The target is dTDP-4-dehydrorhamnose 3,5-epimerase from Pseudomonadota.

Target sequence: MDKGVTLFPGVIVTPLNKVHHSKGDIFHVLKRSESSYSDFGEAYFTSVYAGVTKGWKKHTRMRMNLVVPVGDVTFFIHCEKEGKTESITLGGKHYARLTIEPGYWVAFRGEEQAINLVLNIASLPHDPLEAESFELNRFPLS

Starting antibody Fv, numbered sequentially along the heavy (H:) and light (L:) chains: VH: QVQLQESGPGLVKPSETLSLTCAVSGHVTRLFVTNGWIRQPPGRGLEWIGSIDYDGITETNPSLKSRATISVDTSKNQFSLKLNSVTAADTAVYYCARKNYLRPGKYYWGQGTLVTVSS VL: DIQLTQSPSFLSASVGDRVTIICRASQGIGYKLAWYQQKPGKAPKLLIYAADSLASGVPSRFSGSGSGTEFTLTISSLQPEDFATYYCQQYSSDHWTFGQGTKVEIK

The two are predicted to dock like this:
């Protein structure tokens, strides 16, 4: 597995392979043997319309492993300790996984006109007691 | 902060090969990074020539595909353009450029170098 | 391949005028559009990325809007230093396609 790019301590973007097949490509996501994996709680898809931003949300215990198999999505990650927001765009064309440790504020924006689809492989099942939300204007997106 | 600088001959004879090198102030190859070439004929618009990414995968403008080769020299932190069989139509300012797939739309540009194709 | 068409190709305006440049894509590109300013003898300078995001150090009189197939660059109050040629550029594909350019002259 190639090394990732670190945006903050515990926030890493890892390139992923798409395996070509004549009947349709295989999009690898996450293996139990990878360092980005910690545990499995749930997996879900969420979508976001073009030009719409969802967020802010912070998980205090969940590790997220995020991919965008359809469309393109810009993720905004705010680190309270540094007072900084980093942004990156994931999509199926330059396929990669975003791993986020607990404690970061996350928002995301759809970039494609059609469907923008995000898969989260979460280390915990849904638990509202470990998640916090703020209005989008709480932190700068840039 | 990465800086890019083009170098190469300013005059090339017709039918010969145009060769340019772009020096990168940091590592030429990094995860998610693509390096490329764009040209601008005098008084005309910008034309993308091609690119080479961190995995060595190239993309080339279809109109130039048979003539253009882009390569990387990691030991010198440089990437290069060779354009075969040039004509006067290849006279242009040539720019090297660099982008990161994770931050699309944000490009680093060199200052540009004029290449004239003339006998 | 994705084609970008700018309109107008040429305009002349006075200092203080509001200037609008349109870029149309031959197919949907979401928000994957950048705007560049180029002055004679200089490399292009990034103004706007992601259709509406202002690049660092760019004056607030510049703004971008649009999505899909139609995009707009607006200069709210034209200044003498804004004499330049403006290009839209798409990054939806691996090909770095540019519009043909819009030359802005100050009266």
């Amino acid at each position: 597995m190639d090394k990732g790019v670190t945006l903050f301590p515990g926030v890493i973007v890892t390139p992923l392979n798409k395996v070509h097949h004549s009947k349709g490509d295989i999009f690898h996501v996450l293996k139990r043997s990878e360092s980005s994996y910690s545990d499995f709680g749930e997996a879900y898809f969420t979508s976001v319309y073009a030009g719409v931003t969802k967020g802010w949300k912070k998980h205090t215990r969940m590790r997220m492993n995020l991919v965008v198999p359809v469309g393109d999505v810009t993720f905004f990650i705010h680190c309270e300790k540094e007072g900084k927001t980093e942004s990156i765009t994931l999509g199926g064309k330059h396929y990669a996984r975003l791993t986020i440790e607990p404690g970061y504020w996350v928002a995301f924006r759809g970039e494609e006109q059609a469907i923008n689809l995000v898969l989260n492989i979460a280390s915990l099942p849904h638990d509202p007691l470990e998640a916090e939300s703020f209005e989008l204007n709480r932190f700068p997106l840039s | 902060q990465v800086q890019l600088q083009e170098s190469g001959p300013g005059l090339v004879k017709p039918s010969e090969t145009l060769s340019l090198t772009c020096a990168v102030s940091g590592h030429v190859t990094r995860l998610f990074v693509t390096n490329g070439w764009i040209r601008q004929p005098p008084g005309r618009g910008l034309e993308w020539i091609g690119s080479i990414d961190y995995d060595g995968i190239t993309e080339t403008n279809p109109s130039l595909k048979s003539r253009a080769t882009i390569s990387v020299d990691t030991s010198k932190n440089q990437f290069s353009l060779k354009l075969n069989s040039v004509t006067a139509a290849d006279t242009a300012v040539y720019y090297c450029a660099r982008k990161n797939y994770l931050r699309p739309g944000k490009y680093y540009w060199g200052q540009g170098t004029l290449v004239t194709v003339s006998s | 391949d994705i084609q970008l068409t700018q309109s107008p190709s040429f305009l002349s305006a006075s200092v203080g005028d509001r200037v609008t440049i349109i870029c149309r894509a031959s197919q949907g590109i979401g928000y994957k559009l950048a705007w560049y300013q180029q002055k004679p003898g200089k490399a292009p300078k990034l103004l706007i990325y992601a259709a509406d995001s202002l690049a660092s150090g760019v004056p607030s009189r510049f703004s971008g809007s649009g999505s899909g197939t139609e995009f707009t660059l607006t200069i709210s109050s034209l200044q003498p230093e804004d004499f330049a040629t403006y290009y839209c550029q798409q990054y939806s594909s691996d090909h770095w396609t540019f519009g043909q350019g819009t030359k802005v002259e100050i009266k």

Every structure and binding effect described here came from a computer prediction, and none was measured.

## Design 1: H:Thr34Val

Computed binding went up with H:Thr34Val, in CDR-H1. Neither residue made steady contact with the target, so any benefit was probably indirect. Valine replaces threonine's hydroxyl with a methyl group, which may have settled the loop. This design became the baseline.

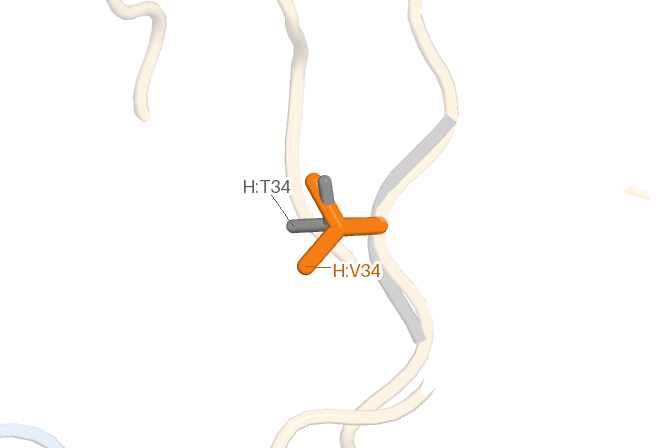
H:Thr34Val, with no target residue near enough to draw; close-ups show old side chains in gray, new ones in orange and the target in blue. The close-ups each come from a single predicted structure, whose polar contacts are dashed; the description keeps to bonds found in a majority of the models.

## Design 2: H:Tyr54Leu and H:Leu102Met

Pairing H:Tyr54Leu in CDR-H2 with H:Leu102Met in CDR-H3 sent computed binding sharply down. H:Tyr54 had only grazed the target's Pro15, whereas H:Leu102 had rested against Val13 and Ile88 and formed a backbone hydrogen bond with Thr89. The variant could not be placed reliably, and the two mutations' effects could not be separated.

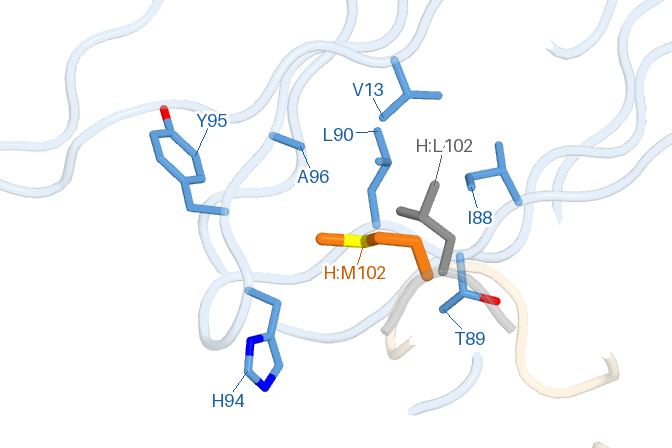
H:Leu102Met with target residues including Val13, Ile88 and Thr89.

## Design 3: H:Pro104Leu and L:Tyr31Asn

With H:Pro104Leu in CDR-H3 and L:Tyr31Asn in CDR-L1, computed binding went down. Proline had sat against the target's Thr89, which leucine hardly reached. Asparagine hydrogen-bonded to Glu111 but gave up tyrosine's packing against Ala50, Gly51 and Glu111.

Elsewhere, H:Leu102 lost Ile88, L:Lys32 stopped packing against Asp72, and the salt bridge from L:Asp52 to Arg109 broke. Removing a rigid proline may have loosened the fit, though either mutation could have been responsible.

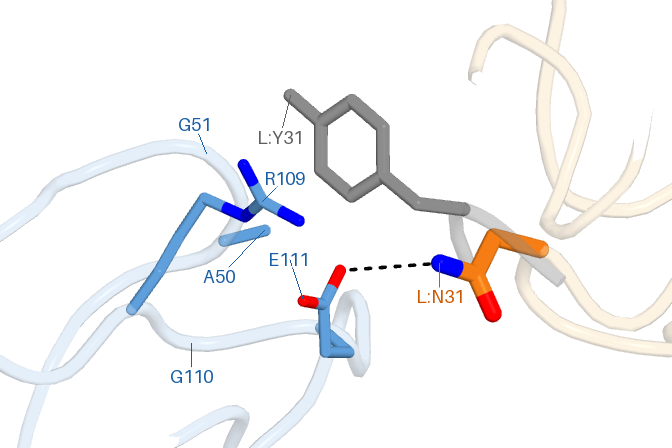
L:Tyr31Asn beside the target's Ala50, Gly51 and Glu111.

## Design 4: L:Ala50Asp

L:Ala50Asp, in CDR-L2, lowered computed binding. Alanine had brushed the target's Arg109, but the aspartate ended up near Glu111. Repulsion between the negative charges was the likely cost.

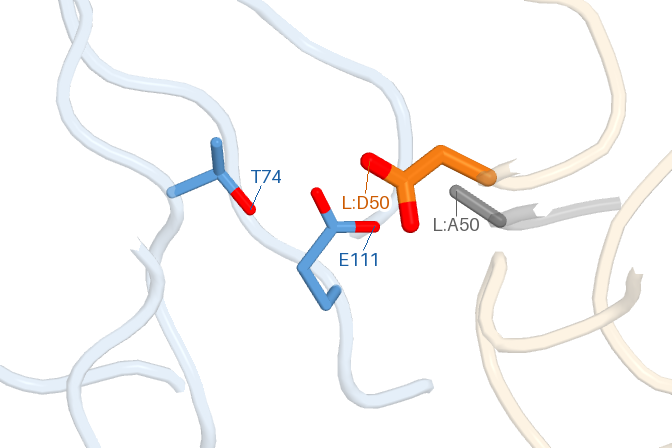
L:Ala50Asp near the target's Thr74 and Glu111.

## Design 5: H:Tyr101Lys

Computed binding fell steeply after H:Tyr101Lys in CDR-H3. Tyrosine had lain against the target's His94, and with lysine the prediction found no dependable arrangement. A flexible, charged chain was probably a poor substitute for a broad ring.

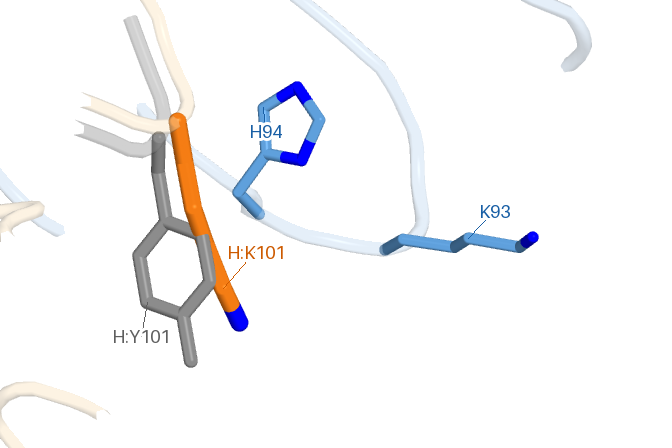
H:Tyr101Lys with the target's Lys93 and His94.

## Design 6: H:Tyr54Thr

On its own, H:Tyr54Thr brought computed binding far down. The binder's position became uncertain, a result that tyrosine's faint contact with the target's Pro15 did not explain. The ring may have supported the neighboring binding loops.

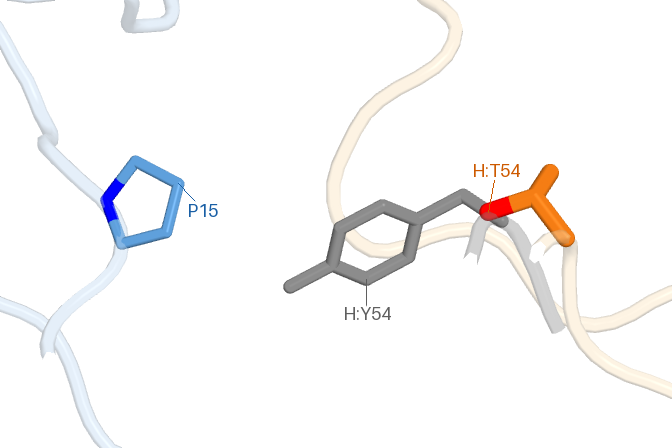
H:Tyr54Thr next to the target's Pro15.

## Design 7: H:Phe32Val

A large drop in computed binding followed H:Phe32Val in CDR-H1. Phenylalanine had covered a hydrophobic patch formed by the target's Val5, Val13, Pro15 and Ala96. The variant had no trustworthy docked structure, probably because valine, although also hydrophobic, was too short to span that patch.

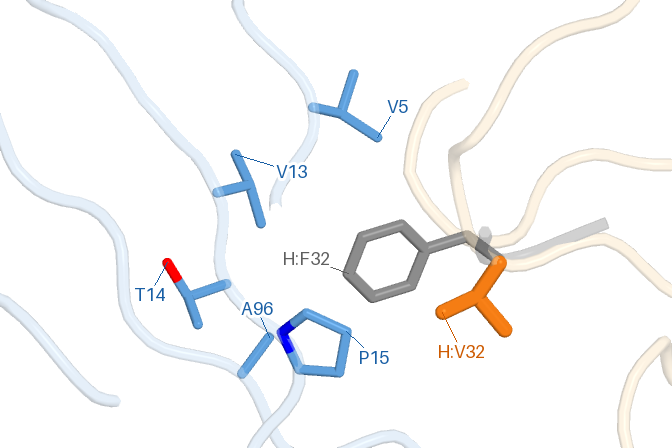
H:Phe32Val laid onto the earlier design's pose, with the target's Val5, Val13, Pro15 and Ala96.

## Design 8: H:Tyr54Asp and L:Asp52Thr

Together, H:Tyr54Asp and the CDR-L2 mutation L:Asp52Thr took computed binding a long way down. The first removed the ring near the target's Pro15, and the second removed the charge that had paired with Arg109. No reliable complex emerged. Since replacing H:Tyr54 alone had already been costly, the salt bridge's own worth remained unclear.

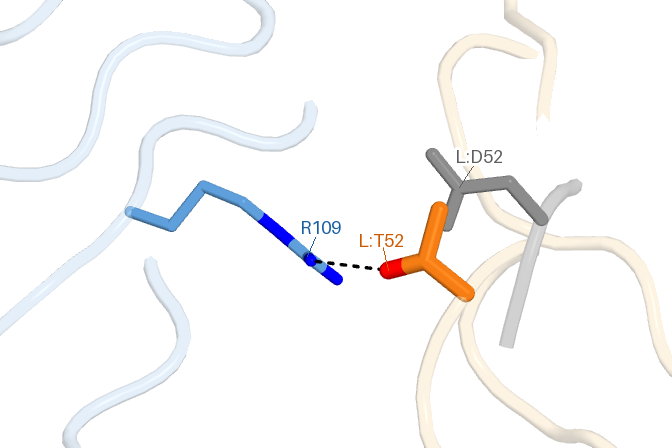
L:Asp52Thr beside the target's Arg109.

## Design 9: H:Asp55Lys

H:Asp55Lys, in CDR-H2, raised computed binding. Neither side chain touched the target consistently, but H:Leu31 gained contact with the target's Asp2. Reversing the charge may have suited that acidic neighborhood or shifted the loops. This design became the baseline, carrying H:Thr34Val with it.

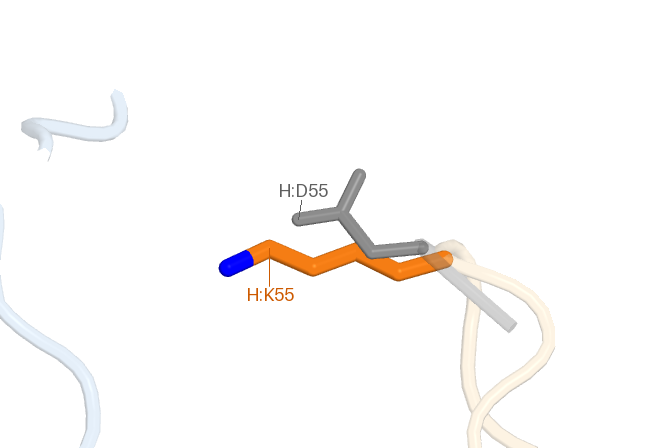
H:Asp55Lys, with no target residue close enough to be drawn.

## Design 10: L:Ser92Arg

Computed binding held about level with L:Ser92Arg in CDR-L3. Serine had lightly touched the target's Lys93, while arginine formed a salt bridge with Glu112. That glutamate was already paired with L:Lys32, so another partner may have added little. The baseline stayed.

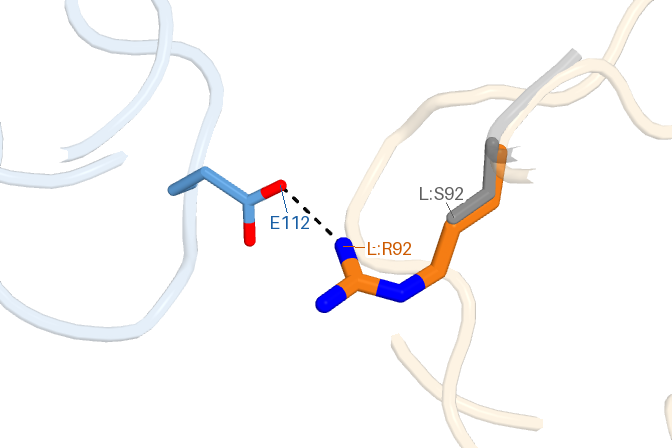
L:Ser92Arg with the target's Glu112.

## Design 11: H:Tyr101Ala

Under H:Tyr101Ala, computed binding went down heavily. Alanine still touched the target's His94, and H:Arg103 gained contact with Ile88. However, H:Leu102 lost Val13, H:Pro104 lost Thr89, and L:Asp94 lost its hydrogen bond to His94. Taken with the lysine result, this suggested that the ring helped position the surrounding interface.

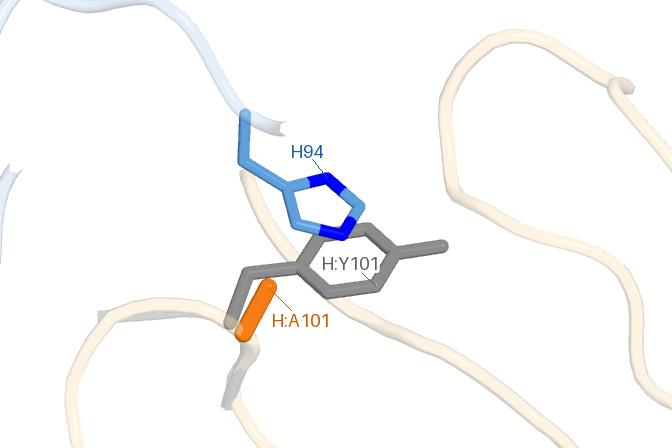
H:Tyr101Ala against the target's His94.

## Design 12: H:Tyr54Asp

Tested alone, H:Tyr54Asp drove computed binding far down. Aspartate skimmed the target's His94 instead of Pro15, while H:Pro104 came away from Thr89 and the hydrogen bond between L:Asp94 and His94 disappeared. These wider losses fit a supporting role for the tyrosine, as did the results with threonine and leucine.

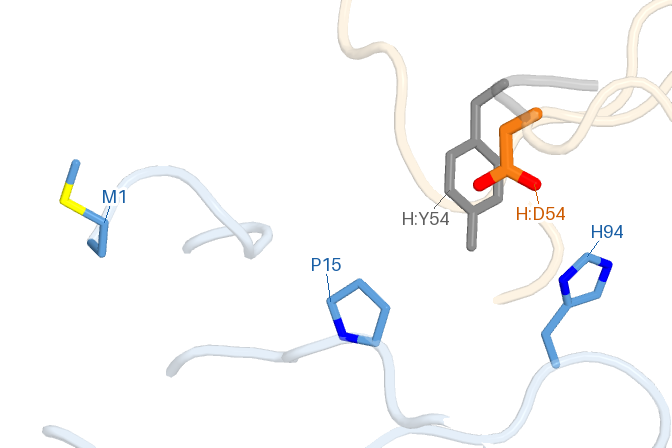
H:Tyr54Asp among the target's Met1, Pro15 and His94.

## Design 13: L:Tyr31Pro

L:Tyr31Pro left computed binding essentially unchanged. In the baseline, tyrosine had leaned on the target's Ala50 and Gly51, whereas proline rested against Glu111. The exchange seemed even, suggesting that this position did not need an aromatic ring. The mutation was not kept.

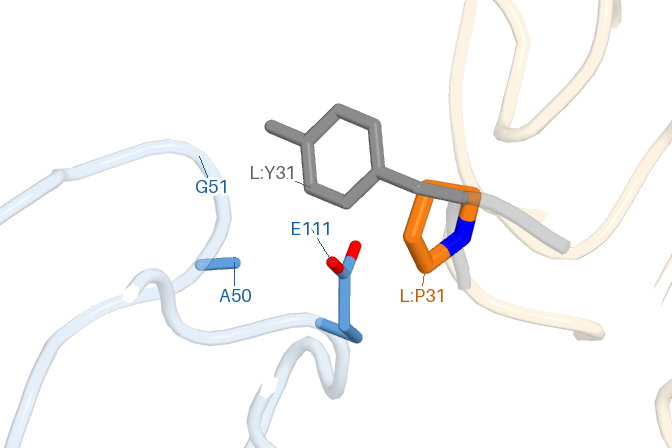
L:Tyr31Pro with the target's Ala50, Gly51 and Glu111.

## Design 14: H:Thr29Ser and L:Ser92Arg

Combining H:Thr29Ser in CDR-H1 with L:Ser92Arg made no real difference to computed binding. The new serine just reached the target's Val5, where threonine had made no steady contact. Arginine again traded a faint touch on Lys93 for a salt bridge to Glu112 without apparent benefit. Neither mutation was carried forward.

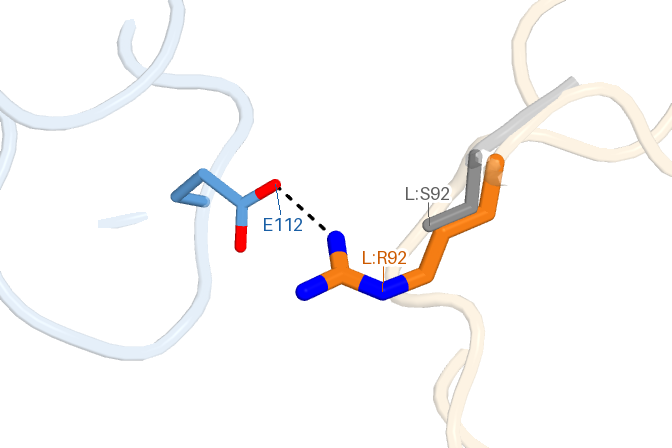
L:Ser92Arg and the target's Glu112 in the double mutant.

## Design 15: H:Leu31Tyr

Computed binding stayed about the same with H:Leu31Tyr in CDR-H1. Tyrosine kept leucine's contacts with the target's Gly4 and Pro15 but exchanged Asp2 and Val5 for Lys3. Meanwhile, L:Tyr31 slipped off Ala50 and Gly51, and L:Lys32 stopped packing against Asp72. The larger ring seemed to rearrange contacts without improving the fit, and the baseline stood.

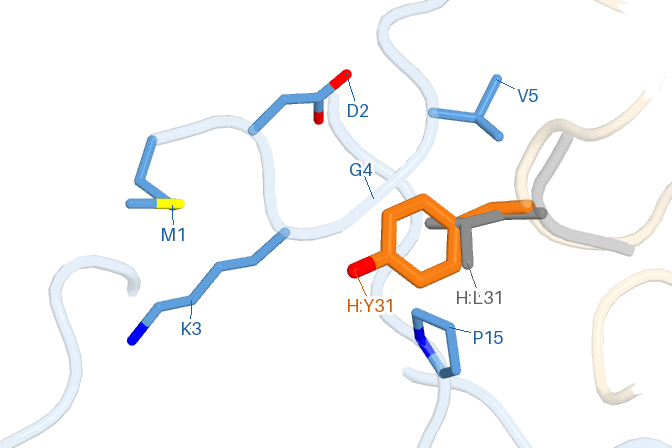
H:Leu31Tyr along the target's Met1 through Val5 and Pro15.

## Design 16: L:Tyr31Gln and L:Lys32Arg

The neighboring CDR-L1 mutations L:Tyr31Gln and L:Lys32Arg pushed computed binding up. Glutamine kept the contact with the target's Gly51, dropped Ala50, and settled against Glu111 with a backbone hydrogen bond. Arginine preserved lysine's salt bridges to Asp72 and Glu112 and extended its packing from Asp72 to Glu111 and Glu112. A framework hydrogen bond from L:Ser67 to Gln113 was lost.

Arginine's broad, charged tip plausibly suited this acidic cluster, but neither mutation was tested alone. Both were kept.

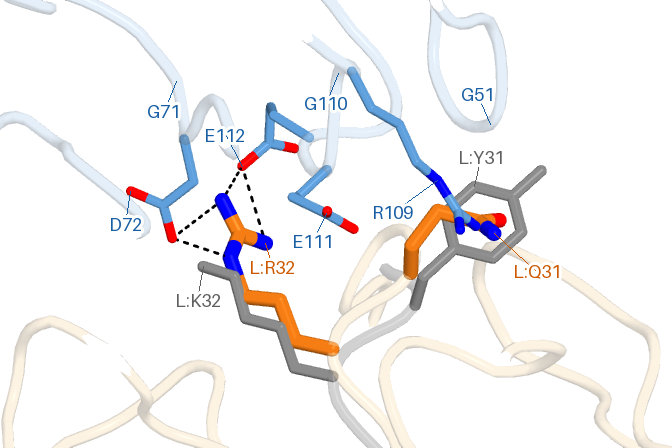
L:Tyr31Gln and L:Lys32Arg with the target's Gly51, Asp72, Glu111 and Glu112.

## The final design

Design 16 was the best overall, carrying H:Thr34Val, H:Asp55Lys, L:Tyr31Gln and L:Lys32Arg. Its computed binding was far above that of the starting antibody, and its interface was predicted with confidence.

Final sequence: VH: QVQLQESGPGLVKPSETLSLTCAVSGHVTRLFVVNGWIRQPPGRGLEWIGSIDYKGITETNPSLKSRATISVDTSKNQFSLKLNSVTAADTAVYYCARKNYLRPGKYYWGQGTLVTVSS VL: DIQLTQSPSFLSASVGDRVTIICRASQGIGQRLAWYQQKPGKAPKLLIYAADSLASGVPSRFSGSGSGTEFTLTISSLQPEDFATYYCQQYSSDHWTFGQGTKVEIK

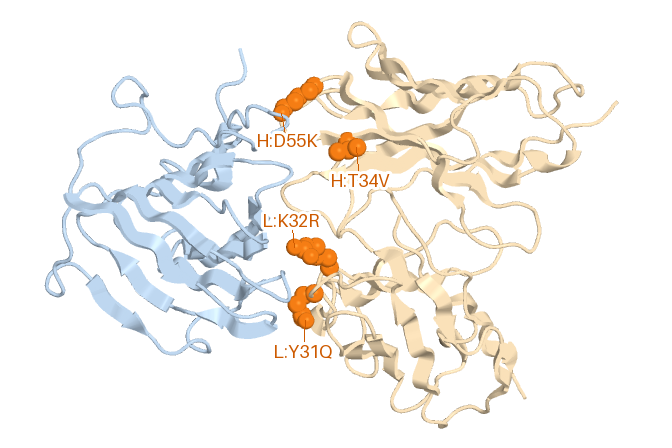
The whole final complex, with the target in pale blue, the binder in pale orange and the side chains changed from the start as orange spheres.

## What this target wants

On the heavy chain, the predictions favored large rings in key places: H:Phe32 over the target's hydrophobic patch at Val5, Val13, Pro15 and Ala96, H:Tyr101 against His94, and H:Tyr54 despite its slight contact. The best design also retained H:Leu102 against Val13 and Ile88, H:Pro104 against Thr89, and a salt bridge from H:Arg103 to Glu86, though none was tested alone. Away from direct contact, valine was preferred at H:34 and lysine at H:55.

On the light chain, the predictions favored matching the target's charges. Arginine at L:32, alongside glutamine at L:31, met the acidic Asp72, Glu111 and Glu112, while L:Asp52 paired with Arg109 and L:Asp94 hydrogen-bonded to His94. Position L:31 tolerated a proline and H:31 a tyrosine, and an extra salt bridge from L:92 brought no computed gain.

The changes to avoid, by these predictions, were placing an acid at L:50 near the target's Glu111 and replacing H:Phe32, H:Tyr54 or H:Tyr101 with smaller or charged side chains.